The target is shikimate kinase from a Gammaproteobacteria bacterium.

Target sequence: MNIFIVGPMGSGKSTVGKIISSELFLTFYDTDAEIESRTGASIDWIFDLEGEEGFRKRESGILGELAELNSIVLSTGGGIILSDSNRDTLSSRGTVFYLATPINVQLERTSKDKDRPLLKDGDPGKILEKLHDERVSLYEEVADYVVNTENLSSQEVASEIIKLVKNYG

Starting nanobody, numbered sequentially like the target: EVQLVESGGGQVETGGSLRLSCQASGSISSIKRMAWFRQRPGKEREFVATIWFYEDYITYGSSVKGRFTISRDNAKSTVYLQMNSLKPEDTAVYYCYAKEPGRSSWGQGTQVTVSS

Predicted structure:
């Protein structure tokens, strides 16, 4: 059983994933954390040195490795679904949960994290709206389930996912 | 295997309405959600609306929210898209989509043309 969590930055994927992994006795991974661990560099620094293209290559490589494992919960970066190959891997190797999160919630959560390369320049609200418009079709396409996180705590979102996995999964 | 058949497309004037239908057949018991996507001329396929069969959770694409309504008739294995206040920008091929664990299915599409 592999549980893959997709969705925009600020949707709570890592927090929700950690709760699920603890309750279901699965191993938790986070694609961004794995990239940082293996390179010894922050995501921000990788973007500065290698650009977005370099980061996306590393992201796809890490996904390919982790998706070969079993009994994991994987929190993924918000742009992981941009690659056709990544969407195929996610869809074929696990159950995909899209955390649908309103822009205002994303904005509040990301304002506390200054290591978000895609939000460095410009109006964060407009950037998040643009990212949503570009990506929502890909999240909806790859997802087995969609969970609206509006007005739900991370514990409540995790409980909903666990219920879905046990009843339908 | 799941088969999806769309109907209800056609030509309508700006401000008009159309109702699309998608009938699912075959091994339908495993379907988790159904959705509508569309492909406008020269554009990538985009999300329009989805209905998730567990608890009837529904979401819409931002360009259609408030004008389109997705609904489901469980007795007939049919999903509908009511399209109101149509605009020329809504001209597209509309595709029915069904998602089941590890598999997705697409209809052949139905043309909607909104004339000014």
């Amino acid at each position: 059983m592999n549980i893959f969590i997709v969705g925009p930055m600020g949707s709570g994927k890592s927090t929700v994933g950690k709760i699920i992994s603890s309750e279901l006795f699965l191993t938790f991974y986070d694609t961004d954390a794995e990239i940082e661990s293996r390179t010894g560099a922050s995501i921000d620094w990788i973007f500065d040195l290698e650009g977005e293209e370099g980061f996306r290559k590393r992201e796809s490589g890490i996904l390919g490795e982790l998706a070969e494992l079993n009994s994991i919960v994987l929190s993924t970066g918000g742009g992981i679904i941009l690659s056709d190959s990544n969407r195929d891997t996610l869809s074929s190797r696990g159950t995909v949960f899209y955390l649908a999160t309103p822009i205002n919630v994303q904005l509040e959560r990301t304002s506390k994290d200054k290591d978000r390369p895609l939000l460095k320049d410009g109006d964060p609200g407009k950037i998040l709206e643009k990212l949503h418009d570009e990506r929502v079709s890909l999240y909806e396409e790859v997802a087995d389930y969609v969970v609206n996180t509006e007005n739900l705590s991370s514990q409540e979102v995790a409980s909903e996912i666990i219920k879905l996995v046990k009843n339908y999964g | 295997e799941v088969q999806l058949v769309e109907s209800g497309g056609g030509q309508v004037e700006t401000g008009g309405s159309l109702r699309l239908s998608c009938q699912a057949s075959g091994s339908i018991s495993s379907i988790k959600r159904m959705a509508w996507f569309r492909q406008r001329p020269g554009k990538e396929r985009e999300f329009v609306a989805t209905i998730w069969f567990y608890e009837d959770y529904i979401t819409y694409g931002s360009s259609v929210k408030g004008r389109f309504t997705i609904s489901r008739d469980n007795a007939k294995s049919t999903v509908y898209l009511q399209m109101n206040s149509l605009k020329p920008e809504d001209t597209a091929v509309y595709y029915c989509y069904a998602k089941e664990p590890g598999r997705s299915s697409w209809g052949q599409g139905t043309q909607v043309t909104v004339s000014s």

All structures and binding effects here are computed, not measured.

Might swapping the binder's Tyr54 to Trp and Thr59 to His, both in CDR2, be expected to weaken binding?

Prediction: Yes, poorer binding is expected. Tyr54 rests against target Tyr168, and Thr59 hydrogen-bonds to target Glu140. The larger side chains may fit badly, but the variant cannot be placed reliably, and neither swap can be singled out.

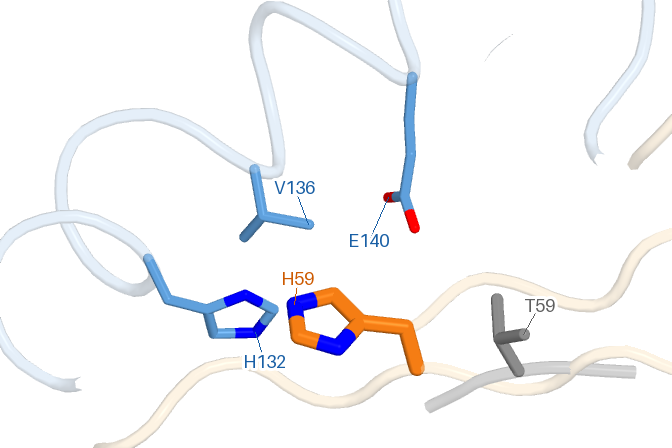
Thr59 to His near target His132, Val136 and Glu140, with the old side chain gray, the new orange and target residues blue. Only one of the repeated predictions is pictured each time, with dashes for its possible hydrogen bonds; the text goes by what most predictions agree on, which may be fewer bonds.

Determine whether binding rises after swapping Lys32 to Val in CDR1 and Lys99 to Ser in CDR3.

Prediction: No, it falls. Lys32 lies against target Tyr145 and bonds to the Tyr168 backbone, while Lys99 hydrogen-bonds to target Ser91 and forms a salt bridge with Asp144. No dependable pose emerges, plausibly because short, neutral replacements lack both reach and charge.

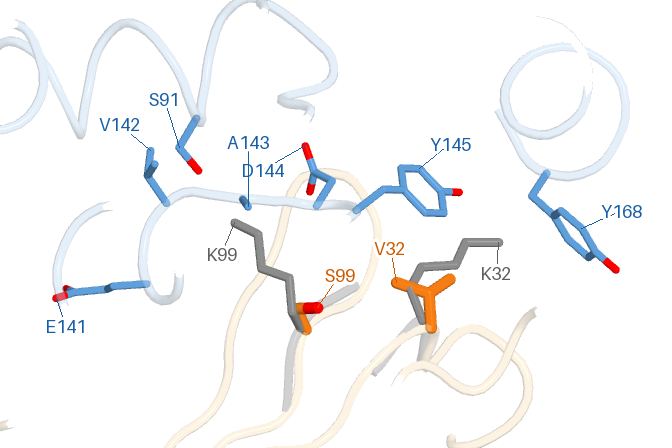
Lys99 to Ser and Lys32 to Val, overlaid on the earlier pose near target Ser91, Asp144, Tyr145 and Tyr168.

Do Tyr57 to Gln in CDR2 and Glu100 to Gln in CDR3 push affinity up or down?

Prediction: Sharply up, and this variant becomes the baseline. The contacts do not explain it: position 57 loses its packing against target Val146 and Asn148, and position 100 still only grazes Asp144. Elsewhere, binder Lys32 gains a hydrogen bond to Tyr145 while Thr59 loses its bond to Glu140. Removing a negative charge near Asp144 could help, though neither swap is tested alone.

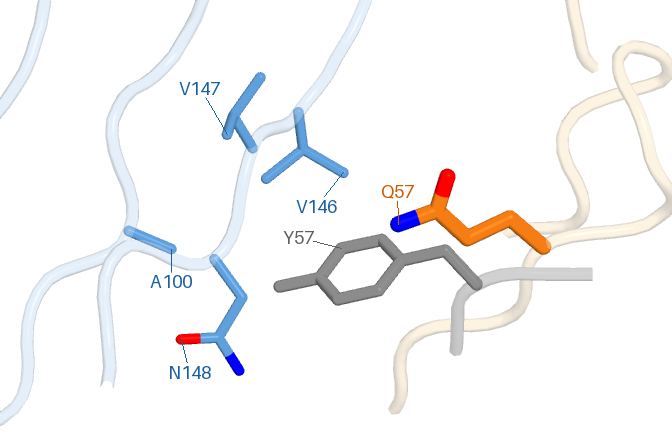
Tyr57 to Gln near target Val146, Val147 and Asn148.

Evaluate Thr50 to Ser in CDR2: better binder, worse binder, or equivalent?

Prediction: About equivalent, so Thr50 stays. Both side chains just brush target Glu140, suggesting that threonine's extra methyl group matters little here.

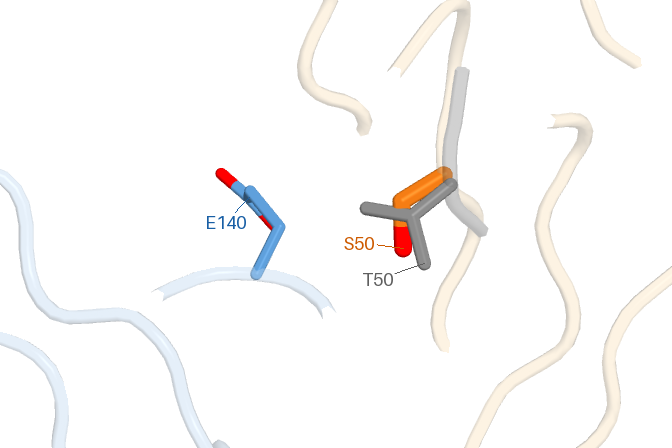
Thr50 to Ser beside target Glu140.

Is the Tyr54 to Arg variant a poorer binder than the baseline?

Prediction: Yes, far poorer, with no trustworthy pose. The tyrosine ring sits against target Leu164 and Tyr168, a largely hydrophobic helix surface that probably suits a flexible, charged side chain badly.

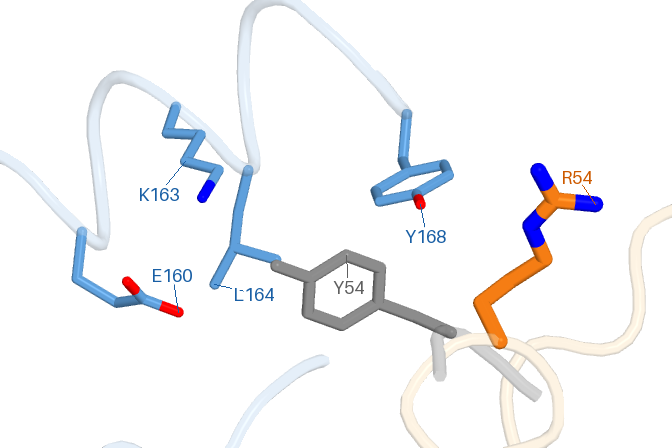
Tyr54 to Arg near target Lys163, Leu164 and Tyr168.

Does the Lys99 to Asn variant hold the target more tightly?

Prediction: Seemingly not; its grip loosens greatly, and its placement is uncertain. Asparagine is shorter and uncharged, so it cannot reproduce the salt bridge to target Asp144 and may not reach Ser91. This lone swap suggests that the lysine matters in its own right.

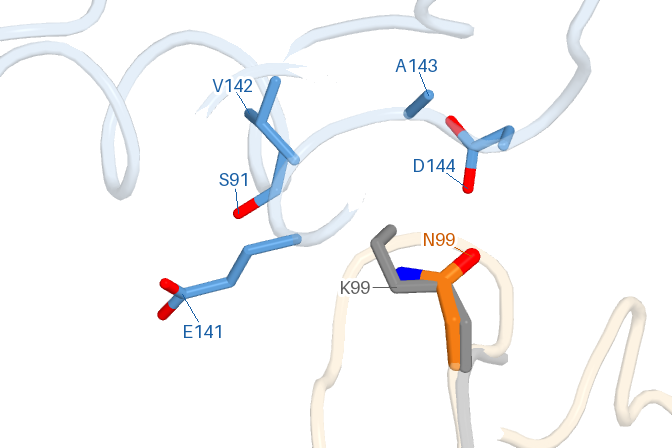
Lys99 to Asn near target Ser91 and Asp144.

Might Lys32 to Trp with Lys99 to Leu be expected to bind more poorly?

Prediction: Yes, much more poorly, and no binding position is clear. The lysines supply hydrogen bonds to target Tyr145, Tyr168 and Ser91, plus the Asp144 salt bridge. Hydrophobic bulk seems a poor substitute, although the change at 99 could account for the loss by itself.

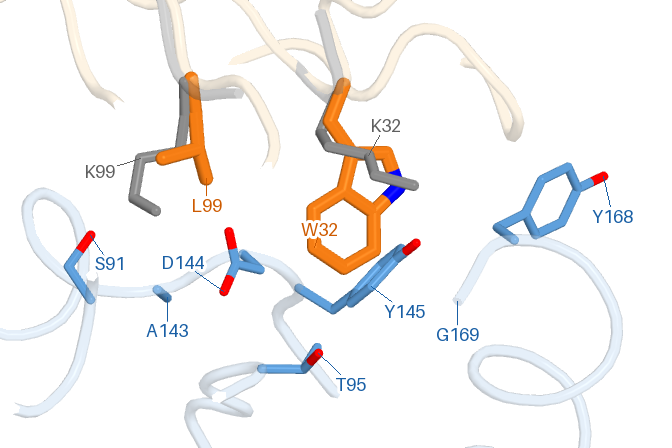
Lys32 to Trp and Lys99 to Leu, overlaid on the earlier pose near target Ser91, Asp144, Tyr145 and Tyr168.

Determine whether binding rises after Gly102 to Val in CDR3.

Prediction: No, it falls. Glycine skims target Ser91 and Ser92, whereas valine presses against Ser92. Added contact does not explain a loss; a purely nonpolar group may be ill suited to these serines.

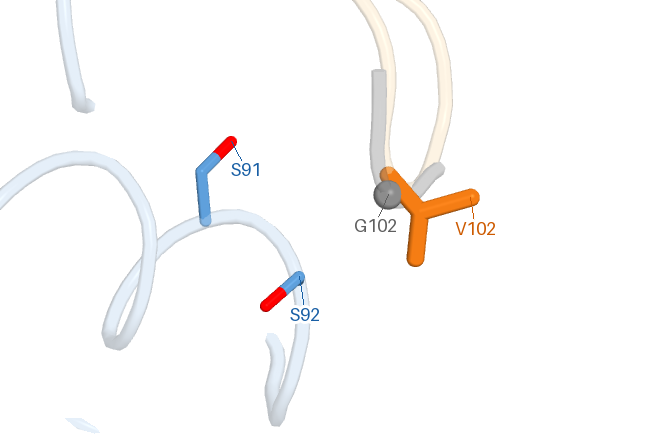
Gly102 to Val beside target Ser91 and Ser92.

Which way do Lys32 to Val and, in CDR3, Tyr97 to Arg move affinity?

Prediction: Far down, without a reliable pose. Valine's side chain cannot make the hydrogen bonds of Lys32. Tyr97 both leans on target Glu141 and bonds to its backbone, a fit arginine may not reproduce despite its complementary charge. Either swap could be responsible.

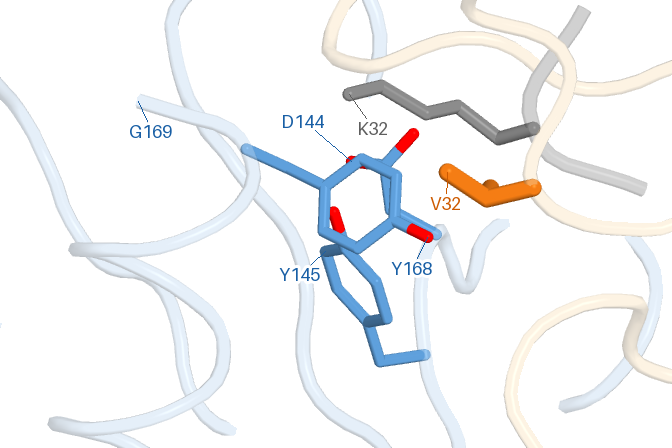
Lys32 to Val near target Asp144, Tyr145 and Tyr168.

Evaluate Lys32 to Arg: better, worse, or equivalent?

Prediction: Better, and Arg32 joins the baseline. Lysine hydrogen-bonds to target Tyr145 and the Tyr168 backbone. Arginine instead lies along Tyr145, bonds to the Gly169 backbone and adds a salt bridge with Asp144. Its broad, charged tip probably helps by engaging several partners at once.

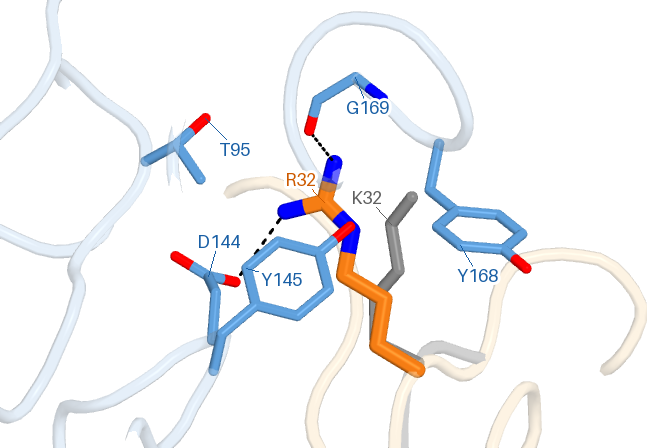
Lys32 to Arg among target Asp144, Tyr145, Tyr168 and Gly169.

Is the variant with Thr50 to Asp and Glu55 to Asp, both in CDR2, poorer than the baseline?

Prediction: Yes, a far poorer binder, with its position unresolved. Thr50 lies at the edge of target Glu140, so aspartate there could be repelled. Glu55 is already near the like-charged target Glu160, and shortening it keeps that charge. The two effects cannot be separated.

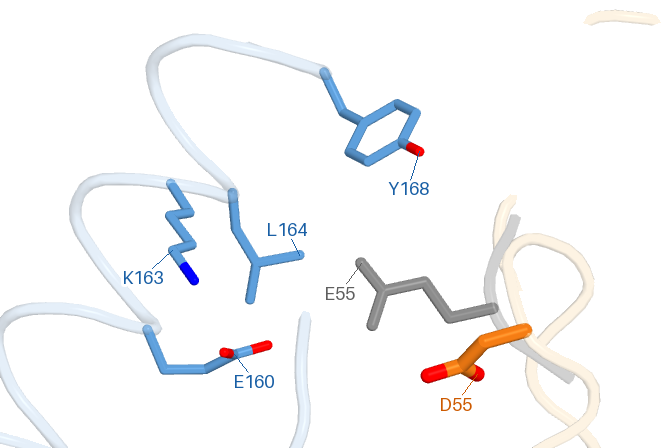
Glu55 to Asp near target Glu160 and Lys163.

Does swapping Arg32 to Tyr and, in CDR3, Arg103 to Gln tighten the hold?

Prediction: Seemingly not; it loosens greatly, and no convincing pose remains. Arg103 hardly meets target Ser91, so losing the Arg32 salt bridge to Asp144 is the likelier cause, though both swaps remove positive charge.

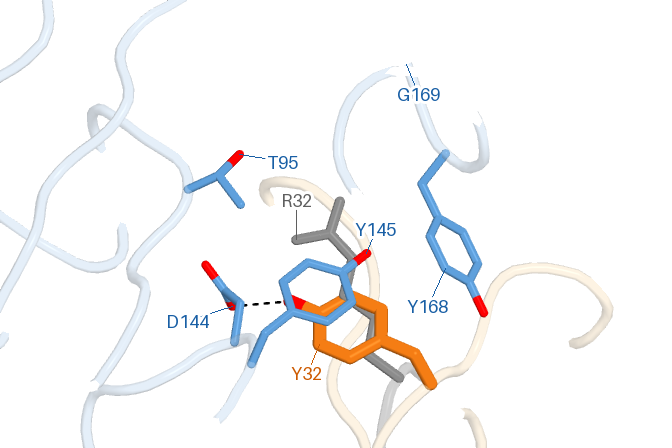
Arg32 to Tyr near target Asp144, Tyr145 and Gly169.

Might the Tyr54 to Thr variant be expected to bind more poorly?

Prediction: Yes, poorer binding is expected. Threonine still touches target Tyr168, but presumably covers it less well than an aromatic ring does. Nearby, binder Gln57 loses a hydrogen bond to the Val146 backbone, while Trp52 gains contact with that residue.

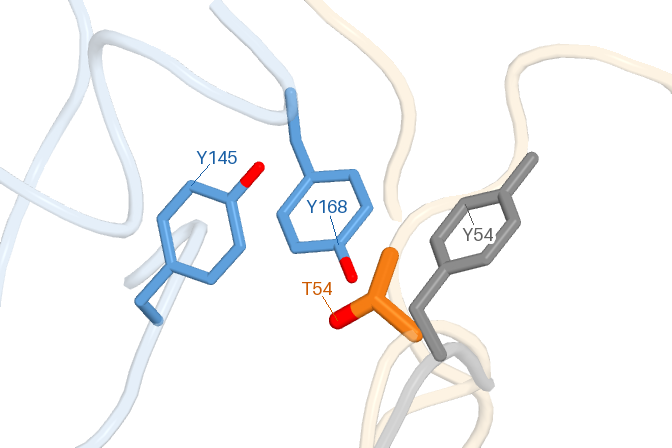
Tyr54 to Thr near target Tyr145 and Tyr168.

Determine whether binding rises after Trp52 to Tyr in CDR2.

Prediction: Yes, it rises, and Tyr52 is carried forward. Tryptophan contacts target Tyr145 and Leu164, while tyrosine settles along Asp144, Tyr145 and Val146. The smaller ring appears to fit the start of this strand better, even though binder Gln57 loses its bond to Val146.

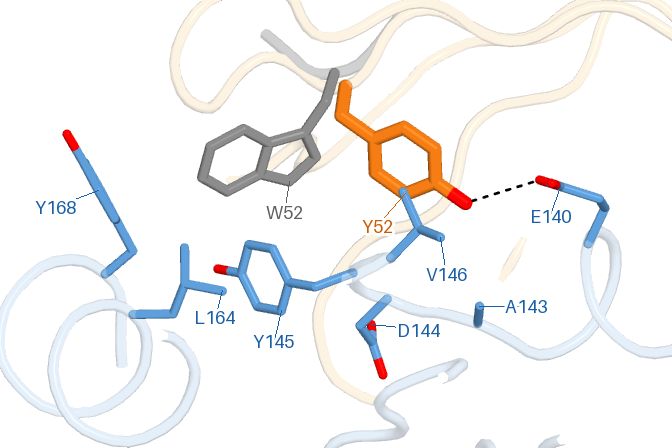
Trp52 to Tyr near target Asp144, Tyr145, Val146 and Leu164.

Do Arg33 to Asn in CDR1 and Gln57 to Tyr push affinity up or down?

Prediction: Up, and both enter the baseline. Arg33 forms a salt bridge with target Glu140 and bonds to the backbone at Glu140 and Ala143; asparagine bonds to the backbone at Ala143 and Asp144. The restored Tyr57 rests on Val146, which glutamine only grazes. Binder Thr50 gains a hydrogen bond to Glu140, and Lys99 trades its Ser91 bond for contact with Val142. The gain may come from either swap or both.

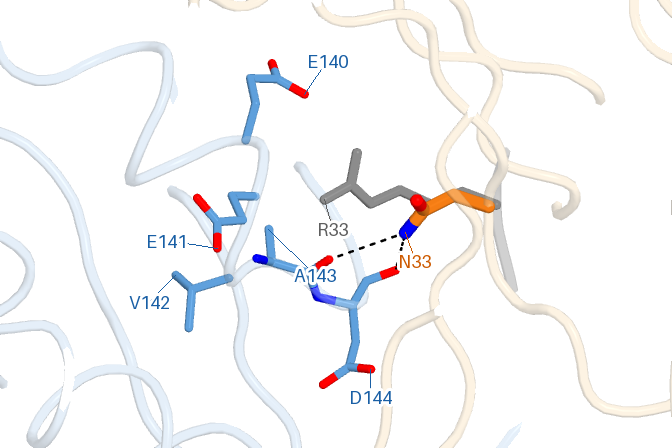
Arg33 to Asn beside the target stretch from Glu140 to Asp144.

Evaluate Tyr52 to Trp on this baseline: better, worse, or equivalent?

Prediction: Much worse. Tyr52 now hydrogen-bonds to target Glu140. Tryptophan covers Ala143 through Val146 but lacks that bond, and binder Asn33 loses its bond to the Asp144 backbone. Wider packing apparently cannot make up for these polar contacts.

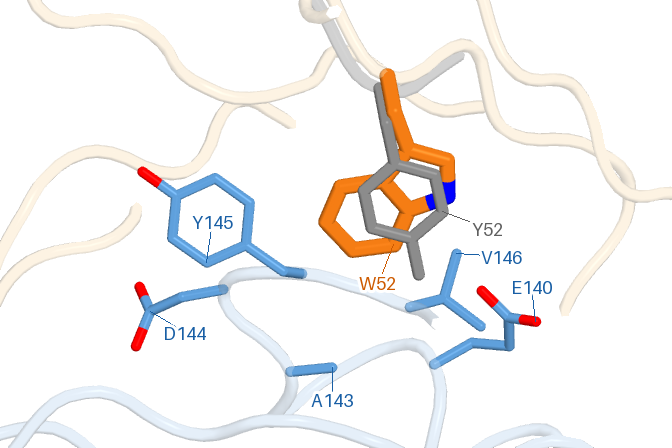
Tyr52 to Trp near target Glu140 and Ala143 through Val146.

Is the Gly102 to Thr variant a poorer binder than the baseline?

Prediction: No, roughly equivalent, and Gly102 stays. Threonine meets target Ser92 more fully than glycine, while binder Lys99 loses touch with Val142. Its hydroxyl may suit the serines better than valine's methyl, though the two swaps start from different baselines.

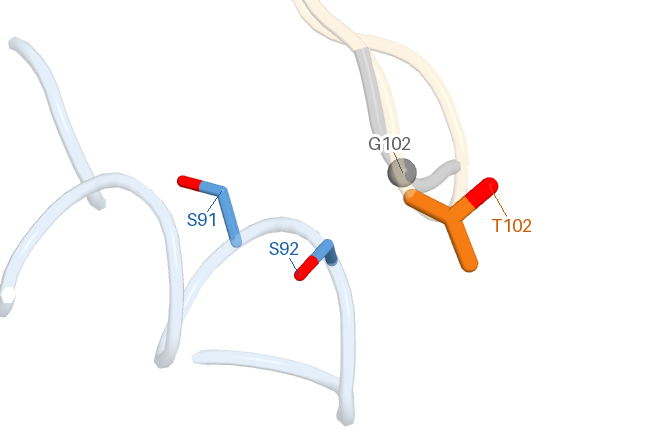
Gly102 to Thr beside target Ser91 and Ser92.

Does the variant with Tyr52 to Asn and Glu55 to Arg hold on more tightly?

Prediction: Seemingly not; its grip is far looser. Asn52 hydrogen-bonds to target Tyr145 and the Asp144 backbone but gives up Glu140 and Val146. Arg55 touches target Asn167, replacing a salt bridge to Lys163 with possible repulsion. Binder Arg32 and Asn33 also lose their bonds to the target backbone, so the damage looks widespread and cannot be assigned to one swap.

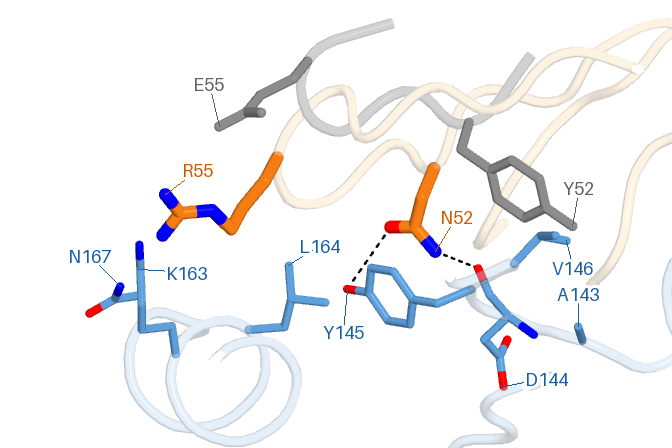
Tyr52 to Asn and Glu55 to Arg near target Asp144, Tyr145, Lys163 and Asn167.

The best design carries Arg32, Asn33, Tyr52 and Gln100, with position 57 back at tyrosine. It has a confidently modelled interface and is predicted to bind far better than the start.

Final sequence: EVQLVESGGGQVETGGSLRLSCQASGSISSIRNMAWFRQRPGKEREFVATIYFYEDYITYGSSVKGRFTISRDNAKSTVYLQMNSLKPEDTAVYYCYAKQPGRSSWGQGTQVTVSS

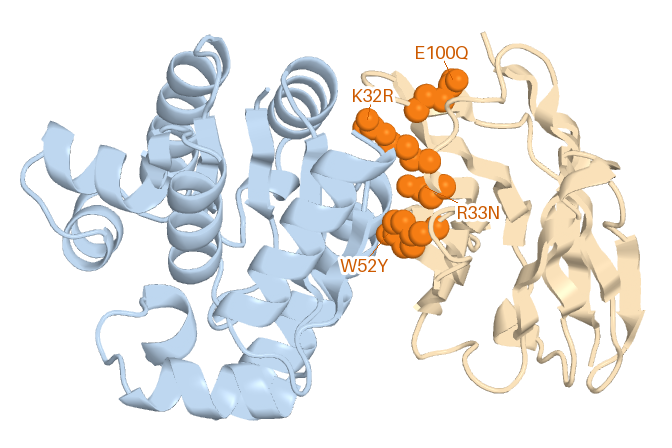
The final complex, with the target pale blue, the binder pale orange and side chains that differ from the start as orange spheres.

The predictions favor a binder that meets target Asp144 with long, positive side chains, Arg32 and Lys99, and answers Glu140 with hydroxyls from Thr50, Tyr52 and Thr59. They prefer tyrosine at 52, along Asp144 to Val146, and at 54, against Tyr145, Leu164 and Tyr168. In the best model, Asn33 bonds to the target's loop backbone, Glu55 pairs with Lys163 and Tyr57 covers Val146. Binder Tyr97 and the framework aromatics Phe37, Phe47 and Trp106 line the target helix from Ser137 to Glu141.

The predictions argue against losing the charge at 99, using tryptophan at 52, or putting arginine or threonine at 54. Less certainly, because the evidence comes from paired swaps, they disfavor neutral residues at 32, an acid at 50, and replacing Glu55 or Tyr97. Extra bulk at 102 brings no predicted gain.